# A helical minibinder against flavin reductase

The starting design, a 79-residue minibinder, lay with its second helix across flavin reductase from Pseudomonadota, while its first and third helices reached the edges of the site. All structures and outcomes here were computed, and none has been checked by experiment.

Target: MSESVAIDRTQFREAMARLGAAVNIVTTKGPEGDVGITVSAVCSVTDDPATVLVCINRSSRQHDIFKATGVLCVNILSHKDEELSPIFAGKDNLPMPERFARAHWTRLVTGAPVLESAAASLDCKVEQTVEVGTHTVFFCAVQAIHLGSSTSGLIYHGRAYHHLHRQPQ

Starting binder: RRKSREEMEEELFEAMFAEFERAVRAGEADEEFIDRFLFGLPYLALINGFPEDYAPIASDPEFRRRLKRAMRRRLREAR

Computed backbone of the complex, before any changes:
Amino acid sequence: MSESVAIDRTQFREAMARLGAAVNIVTTKGPEGDVGITVSAVCSVTDDPATVLVCINRSSRQHDIFKATGVLCVNILSHKDEELSPIFAGKDNLPMPERFARAHWTRLVTGAPVLESAAASLDCKVEQTVEVGTHTVFFCAVQAIHLGSSTSGLIYHGRAYHHLHRQPQ
Amino acid sequence: RRKSREEMEEELFEAMFAEFERAVRAGEADEEFIDRFLFGLPYLALINGFPEDYAPIASDPEFRRRLKRAMRRRLREAR
Repeated sequence: MSESVAIDRTQFREAMARLGAAVNIVTTKGPEGDVGITVSAVCSVTDDPATVLVCINRSSRQHDIFKATGVLCVNILSHKDEELSPIFAGKDNLPMPERFARAHWTRLVTGAPVLESAAASLDCKVEQTVEVGTHTVFFCAVQAIHLGSSTSGLIYHGRAYHHLHRQPQ
Repeated sequence: RRKSREEMEEELFEAMFAEFERAVRAGEADEEFIDRFLFGLPYLALINGFPEDYAPIASDPEFRRRLKRAMRRRLREAR
């Protein structure tokens, strides 16, 4: 039989800083307008059926909106979207409409905002949620996909942003 | 409420400086890194559990200058 182990949160955060994560903006259509938040906690679950997961902090003001709408779009940022990441993390305390005004958005099938400049966008219906500690895991069935013109990526690694470009061939 | 703006500022400063300290220990920090670190500060605060109520502090030019000065001093001491 094993006992639970208390992991040092500082050591855990250092380990996660080394993982290197794609930067995303997750969006939905709220009752008072569009909302979005910068997130790196996105993972493909399976492609049959196409399913991703997204983790959102329950203390975020946007959390309850995502849960109530039951739809969200995962906008996978390209290198060109770097300036948007801190904005959707609250830079300059911009009101949500002013955040969205910094880019061009469209819609696919759920009504969640789709970032035109993204490397790819996954327009989703939330199928199930599970609460784990401070976060909710949203299991999301992909309803539509937009592939952007850029195949580059934006990565957060070692407490800074990095651009990834496919090697030329 | 217990937390003043000054208390929130000190909490954030300590946490963000500790993150920079870890980057220094990992051999990842140089003068160019400081500006990149500060550029991402709103997101770094968010993923360290600071709600968006701290975003005005993380974006405040005086707070950022204070943090930048501390980071530059720490980097010089690491040589």

The binder's Phe39, Tyr43 and Leu44 met a surface that included target Pro86, Tyr156 and Tyr161, with salt bridges on either flank. Each candidate was compared with its parent, the best design up to that point.

## The central helix and its flanks

The first candidate had methionine in place of Ala26, which had no steady target contact, and phenylalanine in place of Leu46, which rested on target Ile37 and Ala89. Predicted affinity was lower, and neither mutation was kept. Met26 only grazed target Glu14 and Arg18, while Phe46 held Ile37 but lost Ala89. The ring may have fitted less well, though its effect was not isolated.

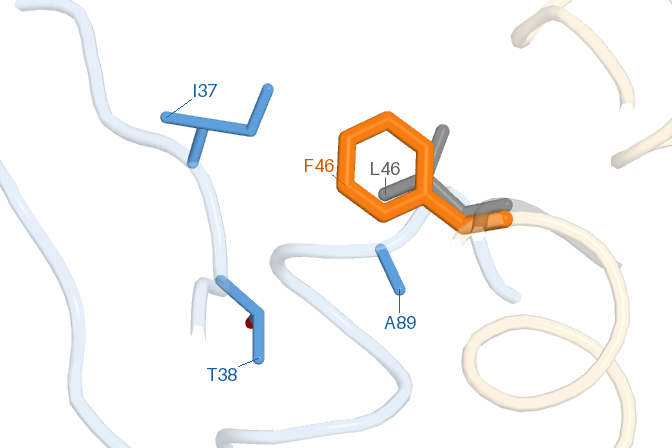
Phenylalanine (orange) in place of Leu46 (gray), with target Ile37, Thr38 and Ala89 (blue). Each close-up shows one of several predicted models, with close polar atoms joined by dashes; a bond that most other predictions lack is treated as absent in the text.

In the third helix, glycine was put in place of Ala55, which lay against target Gly90. The candidate ranked about the same, so the parent stayed. The Gly90 contact weakened, perhaps offset by a new salt bridge from binder Asp53 to target Arg61.

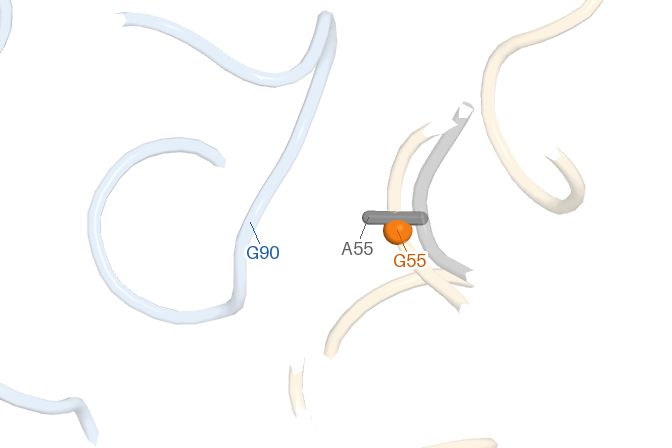
Glycine in place of Ala55, beside target Gly90.

Alanine in place of Gly49, a loop residue brushing target Arg13, came with aspartate in place of Glu52, the salt-bridge partner of target Arg99. Predicted affinity fell sharply, and both were dropped. The binder could not be placed reliably, so no contacts explained the result. A shorter acid or a strained loop could have been responsible.

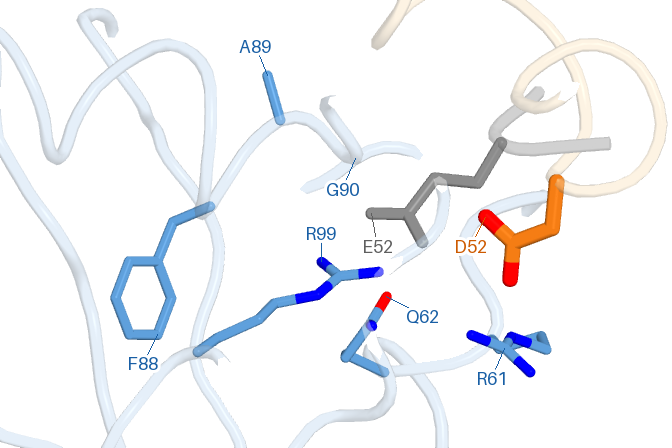
Aspartate in place of Glu52, overlaid on the parent's pose near target Arg61, Gln62 and Arg99.

The next candidate carried isoleucine in place of Arg36, a second-helix residue that skimmed target Ala160, Tyr161 and His162. The mutation was computed to be strongly unfavorable and was discarded. Ile36 settled against Ala160, but binder Asn48 lost its hydrogen bond to target Arg13, suggesting a shift in how the helix sat.

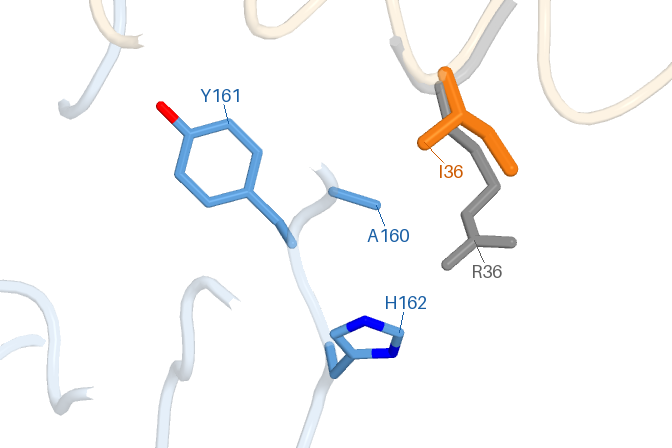
Isoleucine in place of Arg36, with target Ala160, Tyr161 and His162.

The first helix received tyrosine in place of Glu19, which held target Arg159 by a salt bridge and a backbone hydrogen bond, and histidine in place of Arg22, which touched target Thr10 near Arg159. This pair ranked far lower and was set aside. Tyr19 hydrogen-bonded to target Arg13, binder Asn48 lost its own bond there, and His22 met target Glu14. Tyr19 still touched Arg159, but losing the charge pair was plausibly costly.

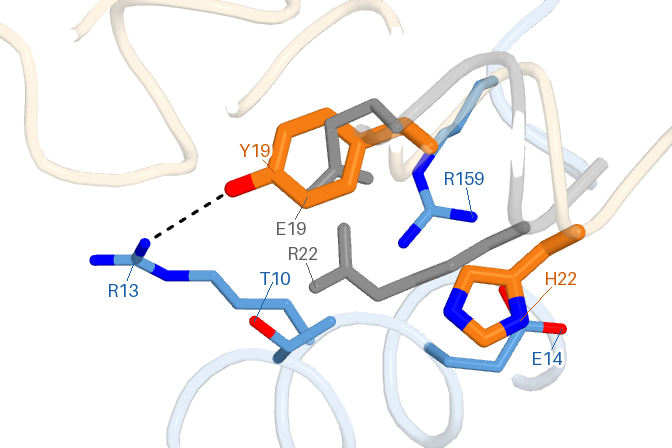
Tyrosine in place of Glu19 and histidine in place of Arg22, with target Thr10, Arg13, Glu14 and Arg159.

## The target's Gly90 loop and the charged rim

Glycine was introduced in place of Pro56, which leaned on target Asn93 from the third helix. Predicted affinity rose, and this candidate became the parent. Gly56 only brushed target Gly90 and Asn93, while target Ala89 exchanged its contact with binder Pro42 for one with Glu52. Removing the rigid ring may have let the helix settle against the loop.

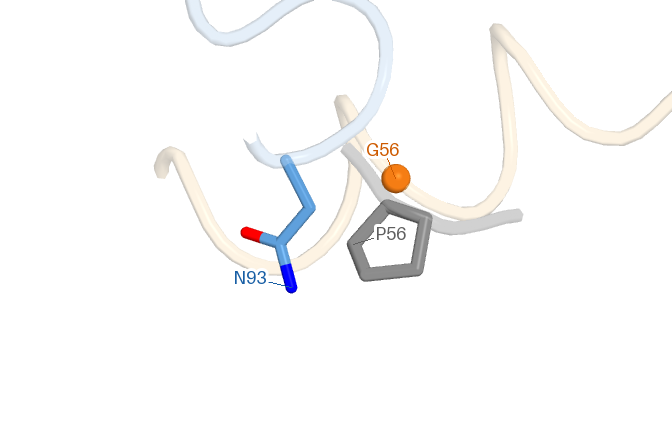
Glycine in place of Pro56, beside target Asn93.

Valine went in place of Arg22, which touched target Thr10 and lay near target Arg159. Predicted affinity was essentially unchanged, and the parent was retained. Val22 contacted target Glu14 and Arg159, while binder Leu44 lost its packing against target Tyr156. Any relief of charge repulsion was apparently small or cancelled out.

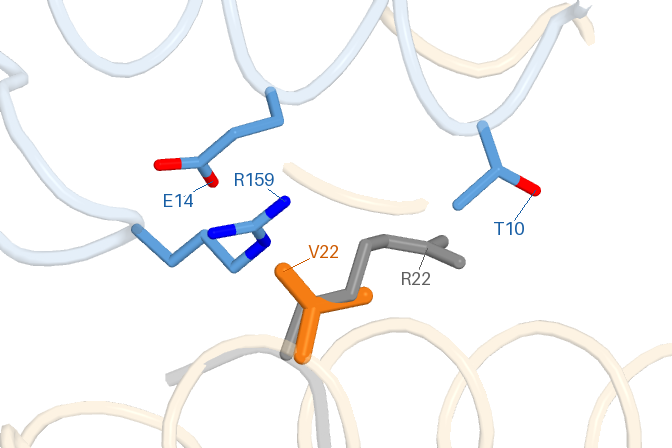
Valine in place of Arg22, with target Thr10, Glu14 and Arg159.

Another candidate combined glycine in place of Glu52 with tyrosine in place of Ala55. Both old residues touched target Gly90, and the glutamate also engaged target Gln62, Ala89 and Arg99. The pair was expected to reduce affinity greatly and was rejected. Tyr55 spread over the loop and the Gly52 backbone bonded to target Arg61, but these contacts seemingly could not replace the glutamate's. Bulk at position 55 may also have hurt.

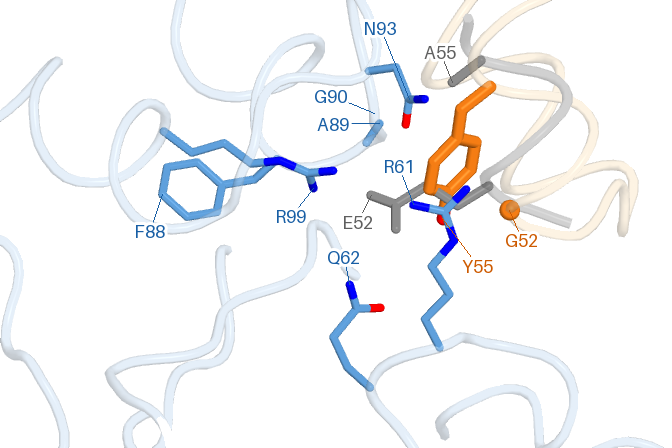
Glycine in place of Glu52 and tyrosine in place of Ala55, with target Arg61, Gln62, Gly90 and Arg99.

Glutamate in place of Asp53, which had no steady contact, was paired with glycine in place of Ala55, the neighbor of target Gly90. The candidate ranked higher, and both were carried forward. The new residues touched the loop only lightly, but binder Gly56 gained a backbone-to-backbone hydrogen bond with Gly90, and binder Ser59 a further bond to target Asp92. Gly55 alone had been neutral beside Pro56, so this closer fit may have needed Gly56, Glu53 or both.

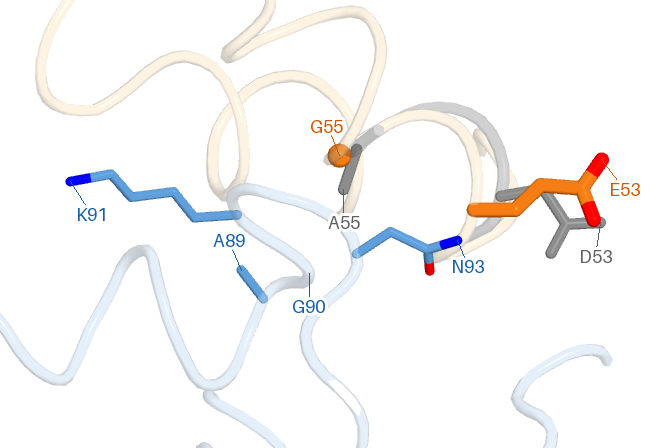
Glutamate in place of Asp53 and glycine in place of Ala55, with target Ala89, Gly90, Lys91 and Asn93.

Tyrosine was then put in place of both Glu52, now bonded to target Arg61, Gln62 and Arg99, and Ser59, bonded to target Asp92. Predicted affinity was far lower, and the parent stood. Tyr52 packed broadly and hydrogen-bonded to Arg99, while Tyr59 lay on target Lys91 and Asp92 without the serine's bonds. Added surface was probably a poor exchange for matched polar contacts.

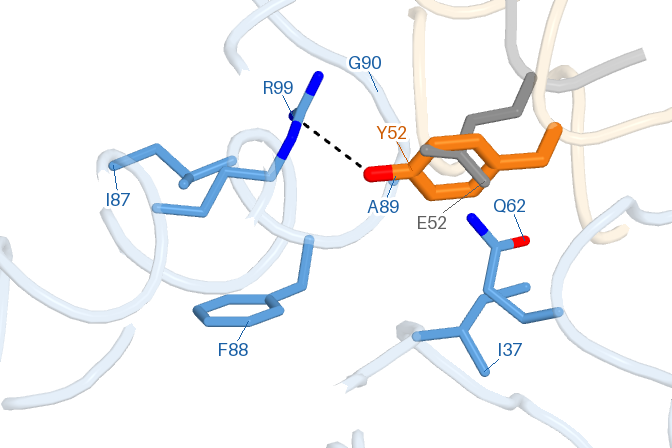
Tyrosine in place of Glu52, with target Ile37, Gln62, Phe88 and Arg99.

## The surface around target Tyr156 and Tyr161

In the second helix, leucine went in place of Phe33, which by now only grazed target Gly158, Arg159 and Ala160. The mutation was computed to be neutral and was not adopted. Leu33 made the same faint contacts, as might be expected of a peripheral position, and binder Arg36 came to rest on Ala160.

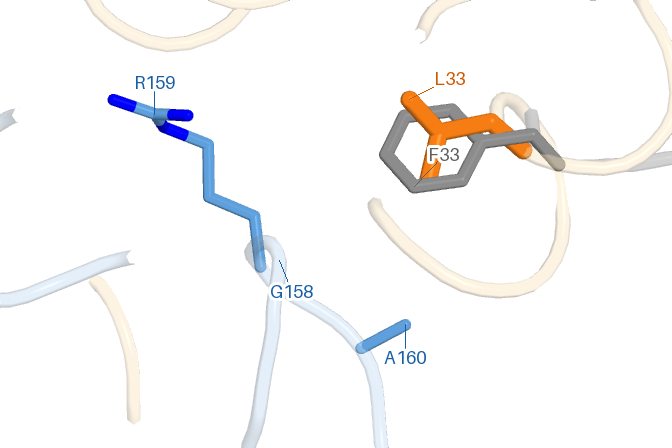
Leucine in place of Phe33, with target Gly158, Arg159 and Ala160.

Tyrosine in place of Phe39, which covered target Glu82, Glu83, Pro86 and Tyr161, accompanied arginine in place of Gly55, which skimmed the target's Gly90 loop. Predicted affinity fell, and neither was retained. Tyr39 hydrogen-bonded to Glu82 and Arg55 to the backbone of target Ala89, but binder Glu52 and Gly56 lost their bonds to target Gln62 and Gly90. The location of those losses hinted at crowding by the arginine.

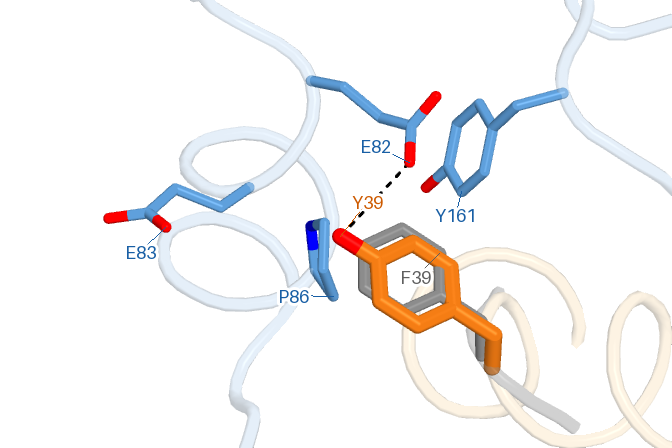
Tyrosine in place of Phe39, with target Glu82, Glu83, Pro86 and Tyr161.

The next candidate had leucine in place of Gly40, lightly touching target Tyr156 and Tyr161, and glutamine in place of Pro42, seated on target Pro86, Ala89 and Lys91. It ranked far lower and was discarded. Leu40 pressed against both tyrosines, but Gln42 lost Pro86, and binder Tyr43 and Gly56 lost hydrogen bonds to the target backbone. The larger side chains may have levered the helix out of position.

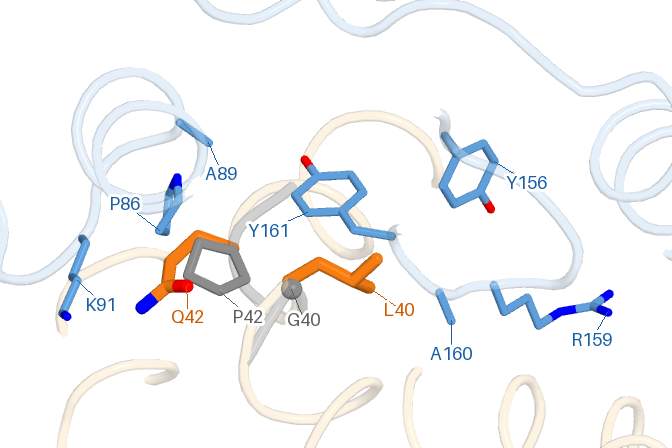
Leucine in place of Gly40 and glutamine in place of Pro42, with target Pro86, Ala89, Tyr156 and Tyr161.

Phenylalanine in place of Tyr43 came with glutamine in place of Arg64, a fourth-helix residue without steady target contact. The tyrosine had hydrogen-bonded to target Ser40 and touched target Thr38, Ala89 and Tyr156. Predicted affinity was higher, making this the new parent. Phe43 kept that packing and extended it to target Val39, Ser40 and Tyr161, while Gln64 stayed off the interface. Without a hydroxyl to desolvate, the ring may have seated better, although neither mutation was tested alone.

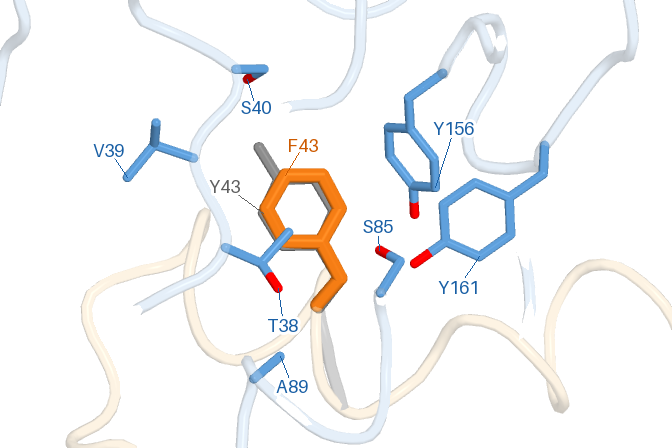
Phenylalanine in place of Tyr43, with target Thr38, Val39, Ser40, Tyr156 and Tyr161.

Glutamate in place of Arg2, off the interface, was combined with glutamine in place of Leu46, which rested on target Ile37 and Ala89. Predicted affinity held level, and the parent remained. Glu2 found no partner. Gln46 kept Ile37 and bonded to the backbone of target Thr38, possibly compensating for the loss of Ala89.

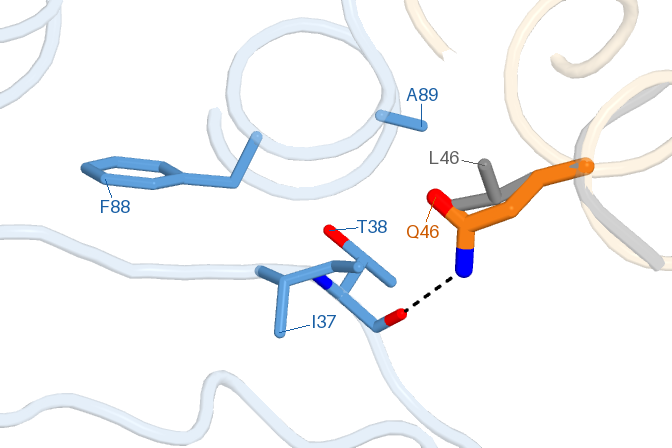
Glutamine in place of Leu46, with target Ile37, Thr38, Phe88 and Ala89.

Threonine in place of Ser4 and arginine in place of Ala70 altered two residues without steady target contacts. The candidate ranked alongside the parent and was not taken up. Neither new residue engaged the target, which likely explained the result, although binder Leu44 lost its packing against target Arg159.

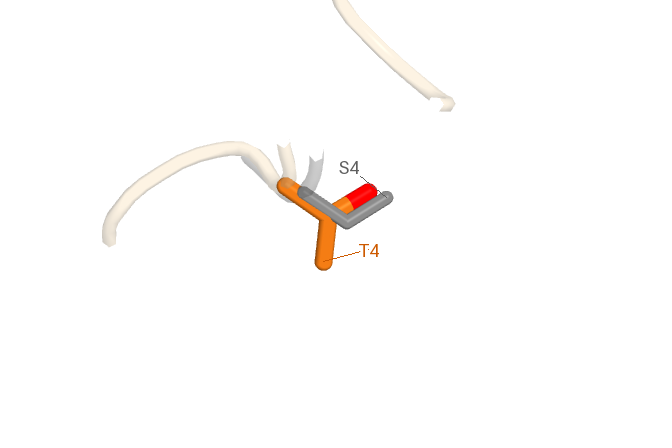
Threonine in place of Ser4, with no target residue near enough to show.

Phenylalanine was tried in place of Leu44, which lay against target Tyr156 and Arg159. The mutation was computed to be unfavorable, so leucine stayed. Phe44 kept both partners, but binder Glu19 lost its backbone hydrogen bond to Arg159, suggesting that the ring had nudged the arginine aside.

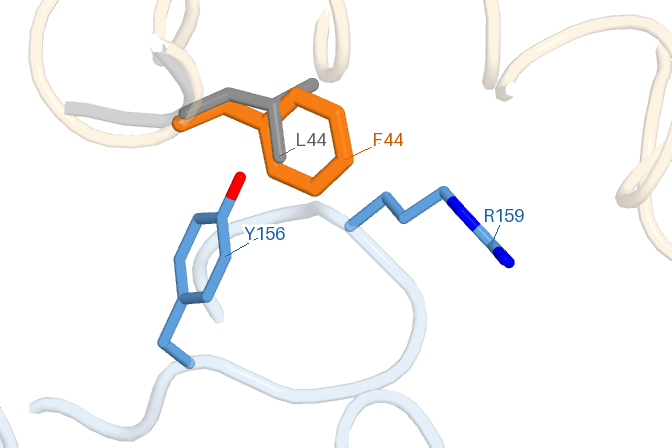
Phenylalanine in place of Leu44, with target Tyr156 and Arg159.

## The interface as a whole

The best design carried Phe43, Glu53, Gly55, Gly56 and Gln64. It ranked far higher than the starting design, and its interface was predicted with confidence.

Final binder: RRKSREEMEEELFEAMFAEFERAVRAGEADEEFIDRFLFGLPFLALINGFPEEYGGIASDPEFQRRLKRAMRRRLREAR

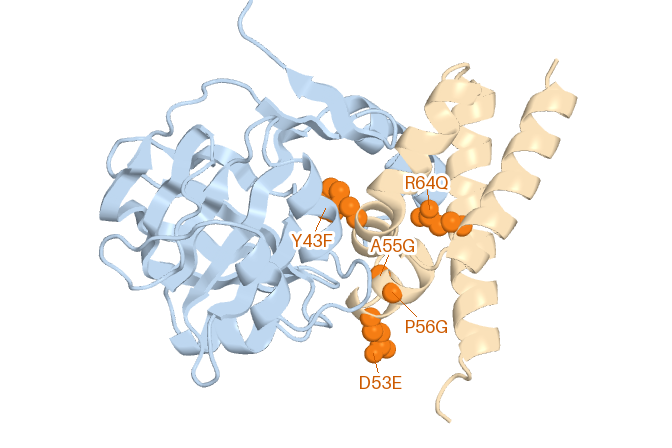
The final complex, with the target pale blue, the binder pale orange and the mutated side chains as orange spheres.

The predictions favored a largely nonpolar second helix, with binder Phe39 and Pro42 on target Pro86, and binder Phe43, Leu44 and Ile47 on target Tyr156. Position 46 accepted leucine or glutamine. Around this core they favored polar anchors: binder Glu19 for target Arg159, Asn48 for target Arg13, Glu52 for target Arg61 and Arg99, and Ser59 for target Asp92. Glycines at binder positions 55 and 56 appeared to let the backbone approach the target's Gly90 loop.

The predictions argued against isoleucine at binder position 36 and phenylalanine at 44. On the less direct evidence of paired mutations, they also disfavored replacing Glu19 or Glu52 and adding bulk at positions 40, 42 or 55. Extra packing was generally not computed to repay the loss of these polar anchors.